# Reading substitutions in a minibinder against a DUF3127 protein

The target is a DUF3127 domain-containing protein from the Bacteroidota/Chlorobiota group.

Target sequence: MEISGNIIQVLPLQSGEGKNGPWKKQDFVIETESQYPKKVCISMWGDRIDENMIKVGNGVTASIDVESREYNGRWYTDVRAWKLEASTAGEGGDDISAPADIPAAVEGEDDLPF

Starting binder sequence: PLPPYERMMITMTYYETARRIAADEGKLNDRIILRYFYSLMGEDLSEAEISRKAFAFIDEFLANN

Predicted complex (target, then binder):
Amino acid sequence: MEISGNIIQVLPLQSGEGKNGPWKKQDFVIETESQYPKKVCISMWGDRIDENMIKVGNGVTASIDVESREYNGRWYTDVRAWKLEASTAGEGGDDISAPADIPAAVEGEDDLPF
Amino acid sequence: PLPPYERMMITMTYYETARRIAADEGKLNDRIILRYFYSLMGEDLSEAEISRKAFAFIDEFLANN
Repeated sequence: MEISGNIIQVLPLQSGEGKNGPWKKQDFVIETESQYPKKVCISMWGDRIDENMIKVGNGVTASIDVESREYNGRWYTDVRAWKLEASTAGEGGDDISAPADIPAAVEGEDDLPF
Repeated sequence: PLPPYERMMITMTYYETARRIAADEGKLNDRIILRYFYSLMGEDLSEAEISRKAFAFIDEFLANN
């Protein structure tokens, strides 16, 4: 599934050296561009982290997996991005031809945006 | 077996889950939890095995604090 918004916060990069090589995790917060903006904290891992794209003010479209795990009756949810693409949100609306509320082609079947 | 990148990501996702669980119980010790998941990352495990070991670890961790 995909989610789009402007990056409003970049949290400190977490990293380390494991027995099988280095790891890193970047958390960042996007704000959606709906009439009711929502904030979503997204994690990105490993070599897919694009440090140039993950900056406050940039508009992005994130391809995400959302997963929860249960422990003692509580559910713990992760939002993980596996792909991050630049969007026109950072360019301030030079792409105004795309309607904000046309989900017809991707409604319920989010394989291809076209 | 999982590709190394996916195994790293899944293992560290369970690390974060374990941290949240420990914090909810007022028993967060990030150094101990991270050290365990570092050692787990070195094993060639399936996702199901990572899950089982992660929850077994957090059960033991909470019982011993």

All structures and binding effects described here are computed predictions, not measurements.

## F55L

The binder's Phe55, in helix 3, rests against the target's Tyr71. If we introduce F55L, what happens to binding?

Result: Predicted binding decreases sharply, and the starting design remains the baseline. The mutant cannot be placed reliably on the target, so its contacts are unknown. Leucine may be a poor replacement for ring-to-ring packing.

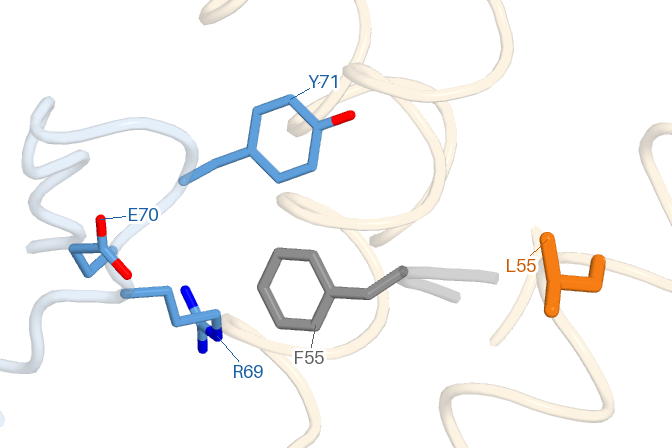
F55L is overlaid on the earlier pose, with the old side chain gray, the new one orange, and the target's Arg69, Glu70 and Tyr71 blue. Here and below, any dashes link polar atoms that lie close in one sampled model; the text counts only contacts that most of the models share.

## Y38F

In helix 2, the binder's Tyr38 touches the target's Glu17 and hydrogen-bonds to its Trp23. Does Y38F improve binding?

Result: No, the mutant is predicted to bind far worse, and tyrosine stays. No dependable bound arrangement emerges. Since only the hydroxyl is removed, its hydrogen bond is probably important.

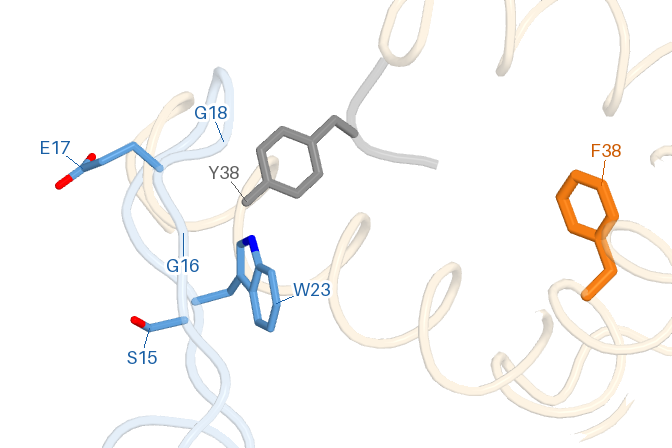
Y38F is overlaid on the earlier pose near the target's Glu17 and Trp23.

## E16F/G42D

The binder's Glu16, in helix 1, forms a salt bridge with the target's Lys25, while Gly42 in helix 2 just grazes the target's Lys19 and Asn20. Is E16F/G42D good or bad for binding?

Result: Good, by prediction, and this mutant becomes the baseline. Phe16 lies against the target's Gln14, Trp23, Lys25 and Trp45, and Asp42 makes a salt bridge with its Lys19. Broader packing, the new charge pair or both could explain the gain.

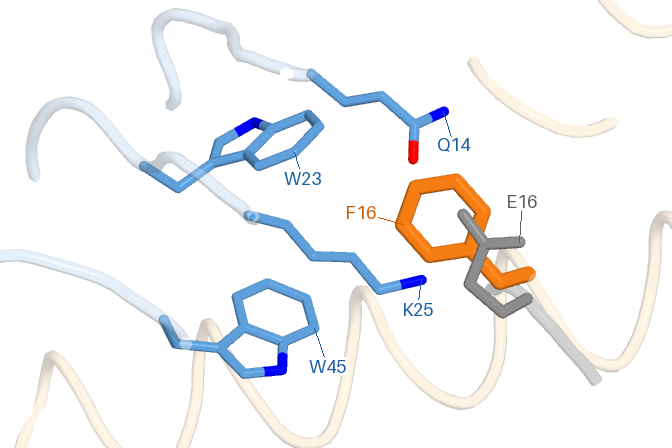
E16F is shown among the target's Gln14, Trp23, Lys25 and Trp45.

## F16E

The binder's Phe16 now spans that patch around the target's Trp23 and Trp45. What happens if F16E restores glutamate while the binder keeps Asp42?

Result: Computed binding decreases, so Phe16 stays. Glutamate recovers the salt bridge to the target's Lys25 but loses Gln14 and the tryptophans. This isolates position 16 and suggests that nonpolar packing is worth more here than a charge pair.

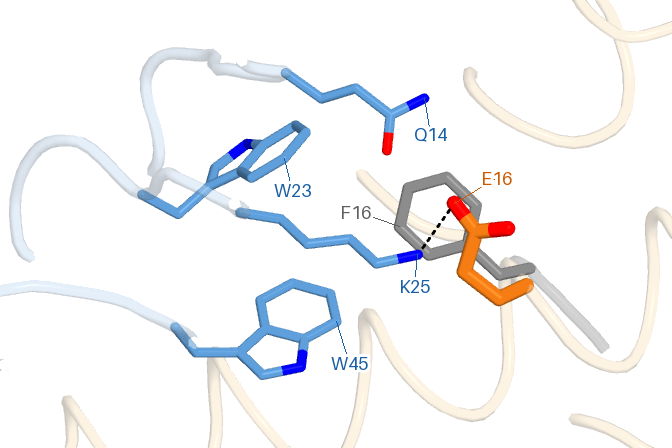
F16E appears beside the target's Gln14, Trp23, Lys25 and Trp45.

## D59L

Asp59, in the binder's helix 3, both touches and hydrogen-bonds to the target's Tyr71. Does D59L make a better binder?

Result: No, predicted binding falls steeply, and the baseline stands. Leucine still touches that tyrosine but cannot hydrogen-bond to it, the likely cause. Farther away, the binder's Met8 and Thr17 lose contact with the target's Pro22 and Tyr76, respectively.

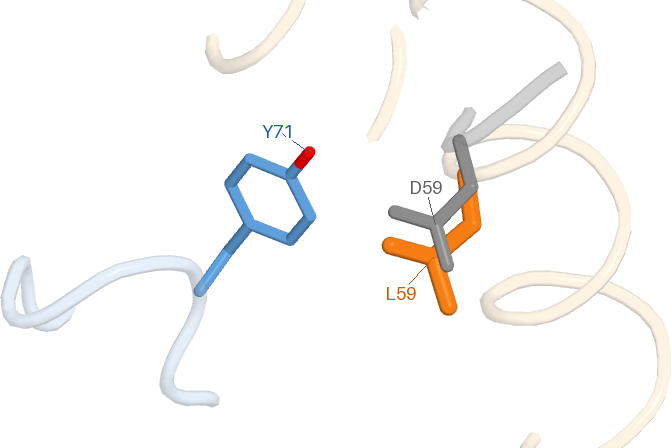
D59L is shown next to the target's Tyr71.

## L62F

The binder's Leu62, a turn farther along helix 3, also leans on the target's Tyr71. Good or bad for binding: L62F?

Result: Very bad in the prediction, so leucine is kept. Phe62 still reaches the tyrosine, but the binder's Asp59 no longer nestles against it, and some helix 1 contacts disappear. The larger ring may crowd the site and shift the binder.

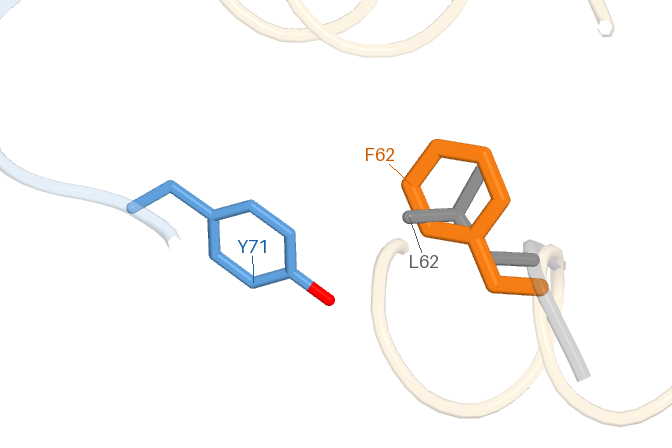
L62F is shown by the target's Tyr71, with the old binder overlaid on the new pose.

## Y38E

The binder's Tyr38 still touches the target's Glu17 and hydrogen-bonds to its Trp23. Suppose we introduce Y38E: how does binding respond?

Result: Predicted binding increases, and Y38E joins the baseline. Glu38 keeps the bond to the target's Trp23, lies against that ring and adds a hydrogen bond to the Glu17 backbone. The binder's Glu6 also gains a salt bridge with the target's Arg48. Taken with Y38F, this suggests that position 38 needs a hydrogen-bond acceptor more than a ring.

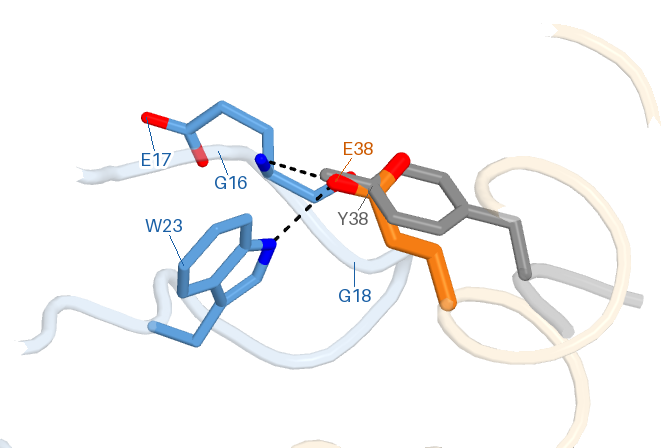
Y38E appears with the target's Gly16, Glu17, Gly18 and Trp23.

## E25D/I58Q

The binder's Glu25, in helix 1, only brushes the target's Asn72, while Ile58 in helix 3 sits against the target's Tyr71. Does E25D/I58Q strengthen binding?

Result: No, modelled binding is far weaker, and neither substitution is kept. Asp25 has no lasting target contact, while Gln58 still meets the tyrosine. A polar amide may suit that packing site poorly, although the two effects cannot be separated.

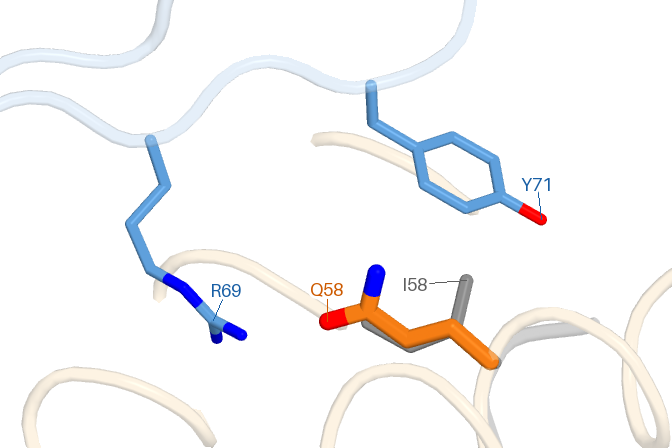
I58Q is shown with the target's Arg69 and Tyr71.

## T17M

Thr17, in the binder's helix 1, touches the target's Tyr76. Is T17M good or bad for binding?

Result: Neither, as predicted binding is about the same, and threonine stays. Methionine reaches the target's Arg69 as well as Tyr76, and the binder's Tyr14 gains a hydrogen bond to that arginine. However, the binder's Arg20 loses its bond to the target's Thr77 backbone, so gains and losses may cancel.

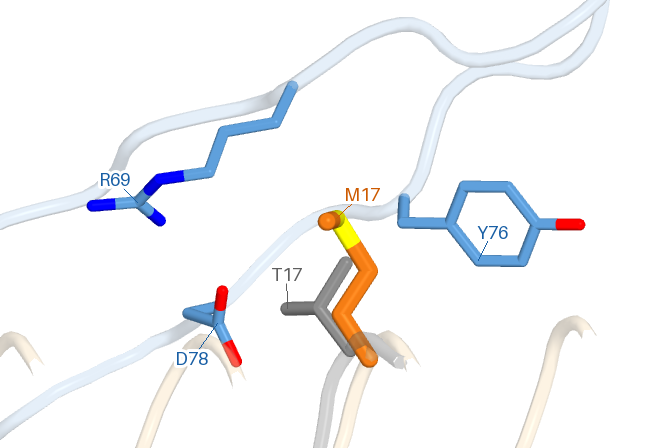
T17M appears near the target's Arg69, Tyr76 and Asp78.

## T13S

The binder's Thr13, in helix 1, lies against the target's Asp78. What happens to binding when T13S removes its methyl group?

Result: Computed binding increases, and T13S enters the baseline. Ser13 touches the target's Trp45 and hydrogen-bonds to its Arg69 through both side chain and backbone. The binder's Thr17 now meets that arginine too. The smaller residue plausibly lets the helix settle into better bonding geometry.

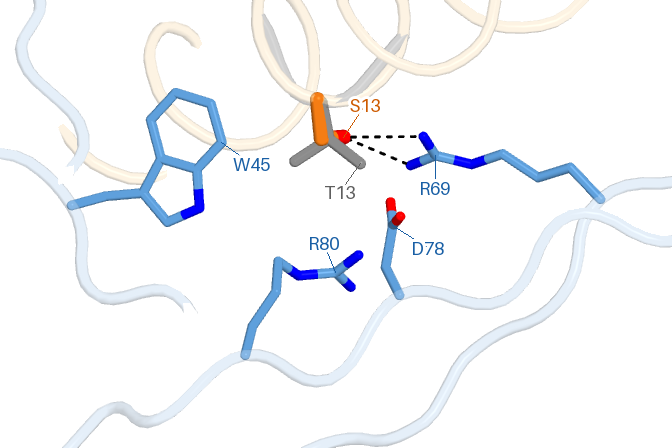
T13S is shown among the target's Trp45, Arg69, Asp78 and Arg80.

## D24V

Late in helix 1, the binder's Asp24 forms a salt bridge with the target's Arg74 and a hydrogen bond with its Tyr76. Does D24V improve binding?

Result: No, predicted binding stays about the same, and the baseline is unchanged. Valine keeps only a packing contact with the arginine. The lost polar bonds may contribute little overall, perhaps because water competes for them.

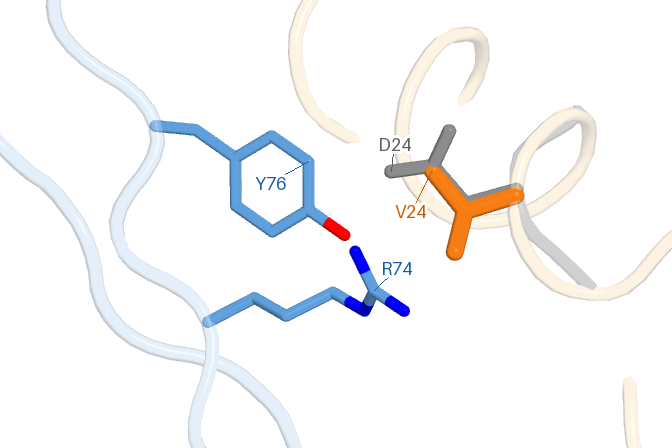
D24V appears beside the target's Arg74 and Tyr76.

## Y36F/K53R

The binder's Tyr36, in helix 2, and Lys53, in helix 3, make no consistent contact with the target. Good or bad for binding: Y36F/K53R?

Result: Neither good nor bad in the prediction, and the pair is not carried forward. The new residues do not engage the target either, which probably explains why these conservative substitutions matter so little.

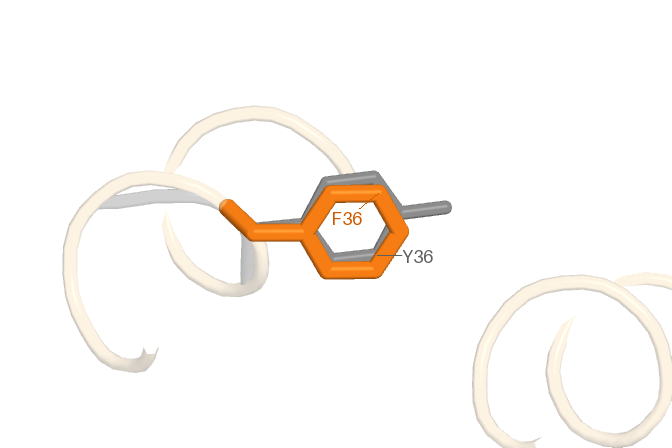
Y36F is shown with no target residue close enough to draw.

## M12A

Met12, in the binder's helix 1, rests against the target's Trp23 and Trp45. If we introduce M12A, what happens to binding?

Result: Modelled binding decreases, so methionine remains. Alanine still touches both rings, but the binder's Tyr5 loses its hold on the target's Trp45 and Arg48, while the binder's Met8 gains contact with the target's Gly21 and Pro22. The helix may shift to fill the vacated space.

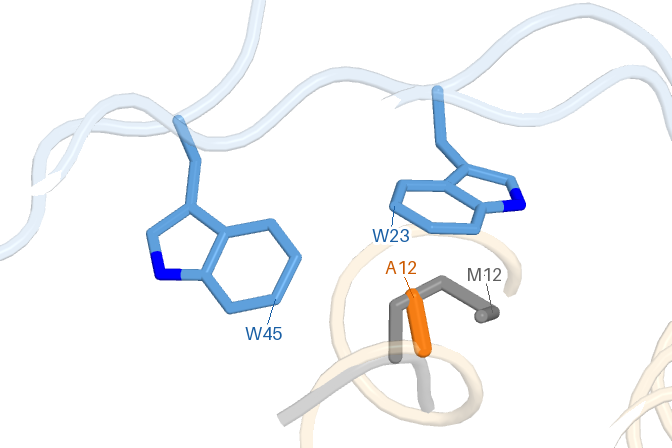
M12A is shown with the target's Trp23 and Trp45.

## R20I

The binder's Arg20, in helix 1, lies along the target's Tyr76, hydrogen-bonds to its Thr77 backbone and forms a salt bridge with its Asp78. Does R20I make binding tighter?

Result: No, the mutant is predicted to bind worse, and arginine is retained. Isoleucine preserves only the tyrosine contact. It seems to replace arginine's hydrocarbon stem while offering nothing in place of the charged tip.

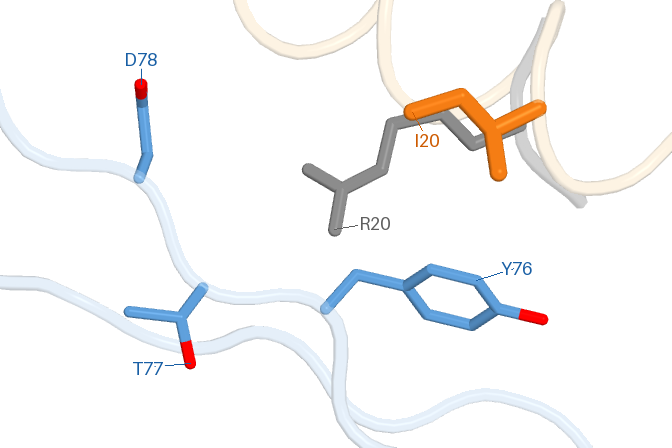
R20I appears alongside the target's Tyr76, Thr77 and Asp78.

## Y5E/Y14E

In helix 1, the binder's Tyr5 touches the target's Trp45 and Arg48 and hydrogen-bonds to the Trp45 backbone. The binder's Tyr14 leans on the target's Arg69. Is Y5E/Y14E good or bad for binding?

Result: Bad, with a large predicted loss, and the baseline holds. Glu5 has no stable target contact, and the binder's Glu6 loses its salt bridge. Glu14 pairs with the target's Arg69, but the binder's Ser13 stops bonding to it. Either substitution could be responsible, one by removing an anchor and the other by diverting the arginine.

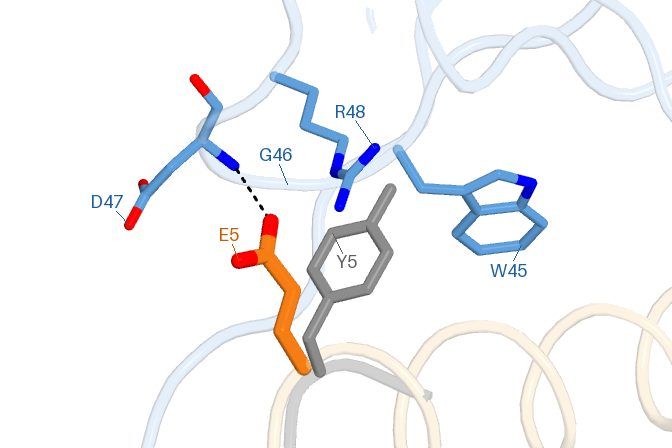
Y5E is shown near the target's Trp45, Gly46, Asp47 and Arg48.

## F16L/E38Q

The binder's Phe16 covers the target's Gln14, Trp23, Lys25 and Trp45, while the binder's Glu38 bonds to the target's Trp23 and Glu17 backbone. What does F16L/E38Q do to binding?

Result: Predicted binding decreases, and neither substitution is adopted. Leu16 reaches only the target's Lys25 and Trp45, Gln38 keeps glutamate's hydrogen bonds, and the binder's Arg20 loses its salt bridge. Leucine's shape or weaker bonds from a neutral amide could account for the decline.

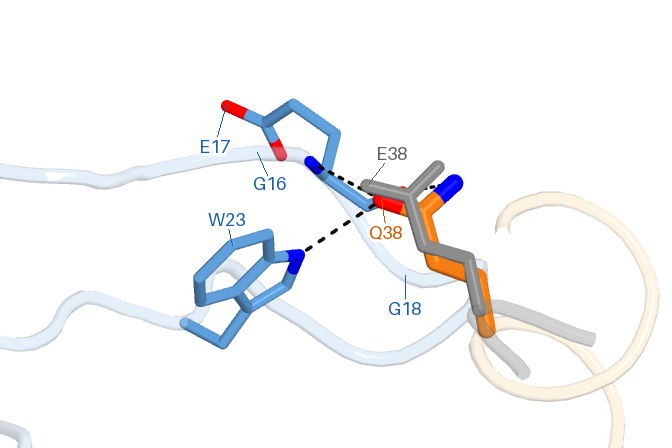
E38Q appears with the target's Gly16, Glu17, Gly18 and Trp23.

## E25Q/D59Y

The binder's Glu25 skims the target's Asn72, and the binder's Asp59 hydrogen-bonds to the target's Tyr71. Does E25Q/D59Y give a better binder?

Result: No, computed binding is far worse, and the baseline stays. The mutant has no trustworthy bound structure to inspect. Given D59L, losing the small, polar aspartate is the likelier cause, though this pair does not isolate it.

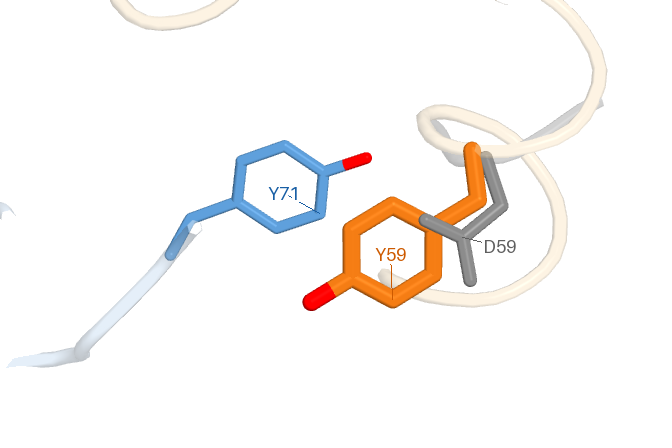
D59Y is overlaid on the earlier pose beside the target's Tyr71.

## M12R/D42E

The binder's Met12 touches the target's Trp23 and Trp45. In the current baseline, the binder's Asp42 hydrogen-bonds to the target's loop backbone at Lys19 and Asn20. Good or bad for binding: M12R/D42E?

Result: Very bad, by prediction, so both are discarded. Arg12 bonds to the target's Pro22 backbone and keeps Trp23 but leaves Trp45, which the binder's Tyr5 also loses. Glu42 trades the backbone bonds for a salt bridge with the target's Lys19. A charge in the tryptophan patch, an overlong side chain at the loop or both may be the cause.

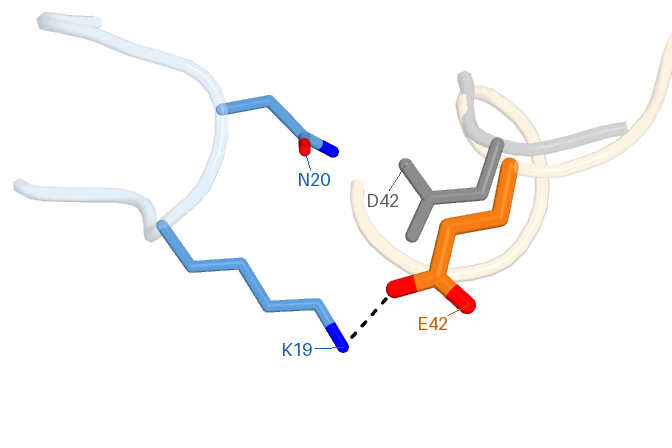
D42E is shown by the target's Lys19 and Asn20, with the old binder overlaid on the new pose.

## Y14F/F16V

The binder's Tyr14 rests on the target's Arg69, and the binder's Phe16 meets the target's Gln14, Trp23, Lys25 and Trp45. If we introduce Y14F/F16V, what happens to binding?

Result: Predicted binding roughly stays put, and the baseline is kept. Phe14 maintains the arginine contact, while Val16 touches only the target's Lys25 and Trp45. The contacts do not explain why this reduced packing is tolerated. A smaller nonpolar residue may suffice at position 16, or Y14F may offset a loss.

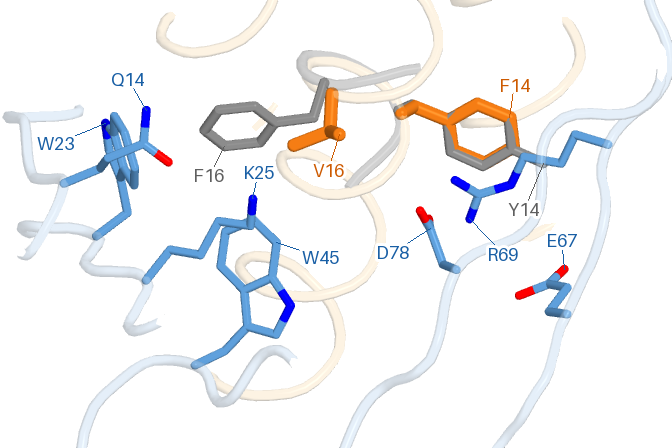
F16V and Y14F appear with target residues including Trp23, Lys25, Trp45 and Arg69.

## What the predictions favor against this target

The best design overall is T13S/E16F/Y38E/G42D. It is predicted to bind far better than the starting design, with a confidently modelled interface.

Final binder sequence: PLPPYERMMITMSYYFTARRIAADEGKLNDRIILRYFESLMDEDLSEAEISRKAFAFIDEFLANN

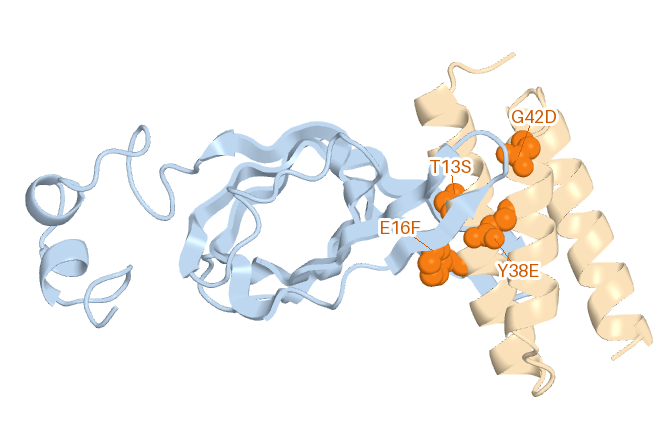
The whole final complex shows the target in pale blue, the binder in pale orange and the side chains that differ from the start as orange spheres.

The predictions favor nonpolar cover from helix 1 over the target's Trp23 and Trp45. At binder position 12, methionine does better than alanine. At 16, phenylalanine does better than glutamate, although valine is tolerated alongside Y14F. The binder's Tyr5 appears to anchor the edge of this patch. On the same helix, a small hydroxyl side chain at 13 suits the target's Arg69, and arginine at 20 suits its Tyr76, Thr77 and Asp78.

On helix 2, they favor hydrogen-bond acceptors. The binder's Glu38 engages the target's Trp23 and Glu17 backbone. The binder's Asp42 fits the neighbouring target loop, though its benefit is never isolated.

On helix 3, they favor keeping the binder's Phe55, Ile58, Asp59 and Leu62 around the target's Tyr71, combining close nonpolar packing with a hydrogen bond. Every mutant that alters this group is predicted to bind far worse.

Binder positions 17, 24, 36 and 53 tolerate the substitutions tried. The predictions argue against disturbing the helix 3 group, removing the acceptor at 38 or stripping the charged tip from 20. Less certainly, since the evidence comes from paired substitutions, they also disfavor charged side chains at 5 and 12.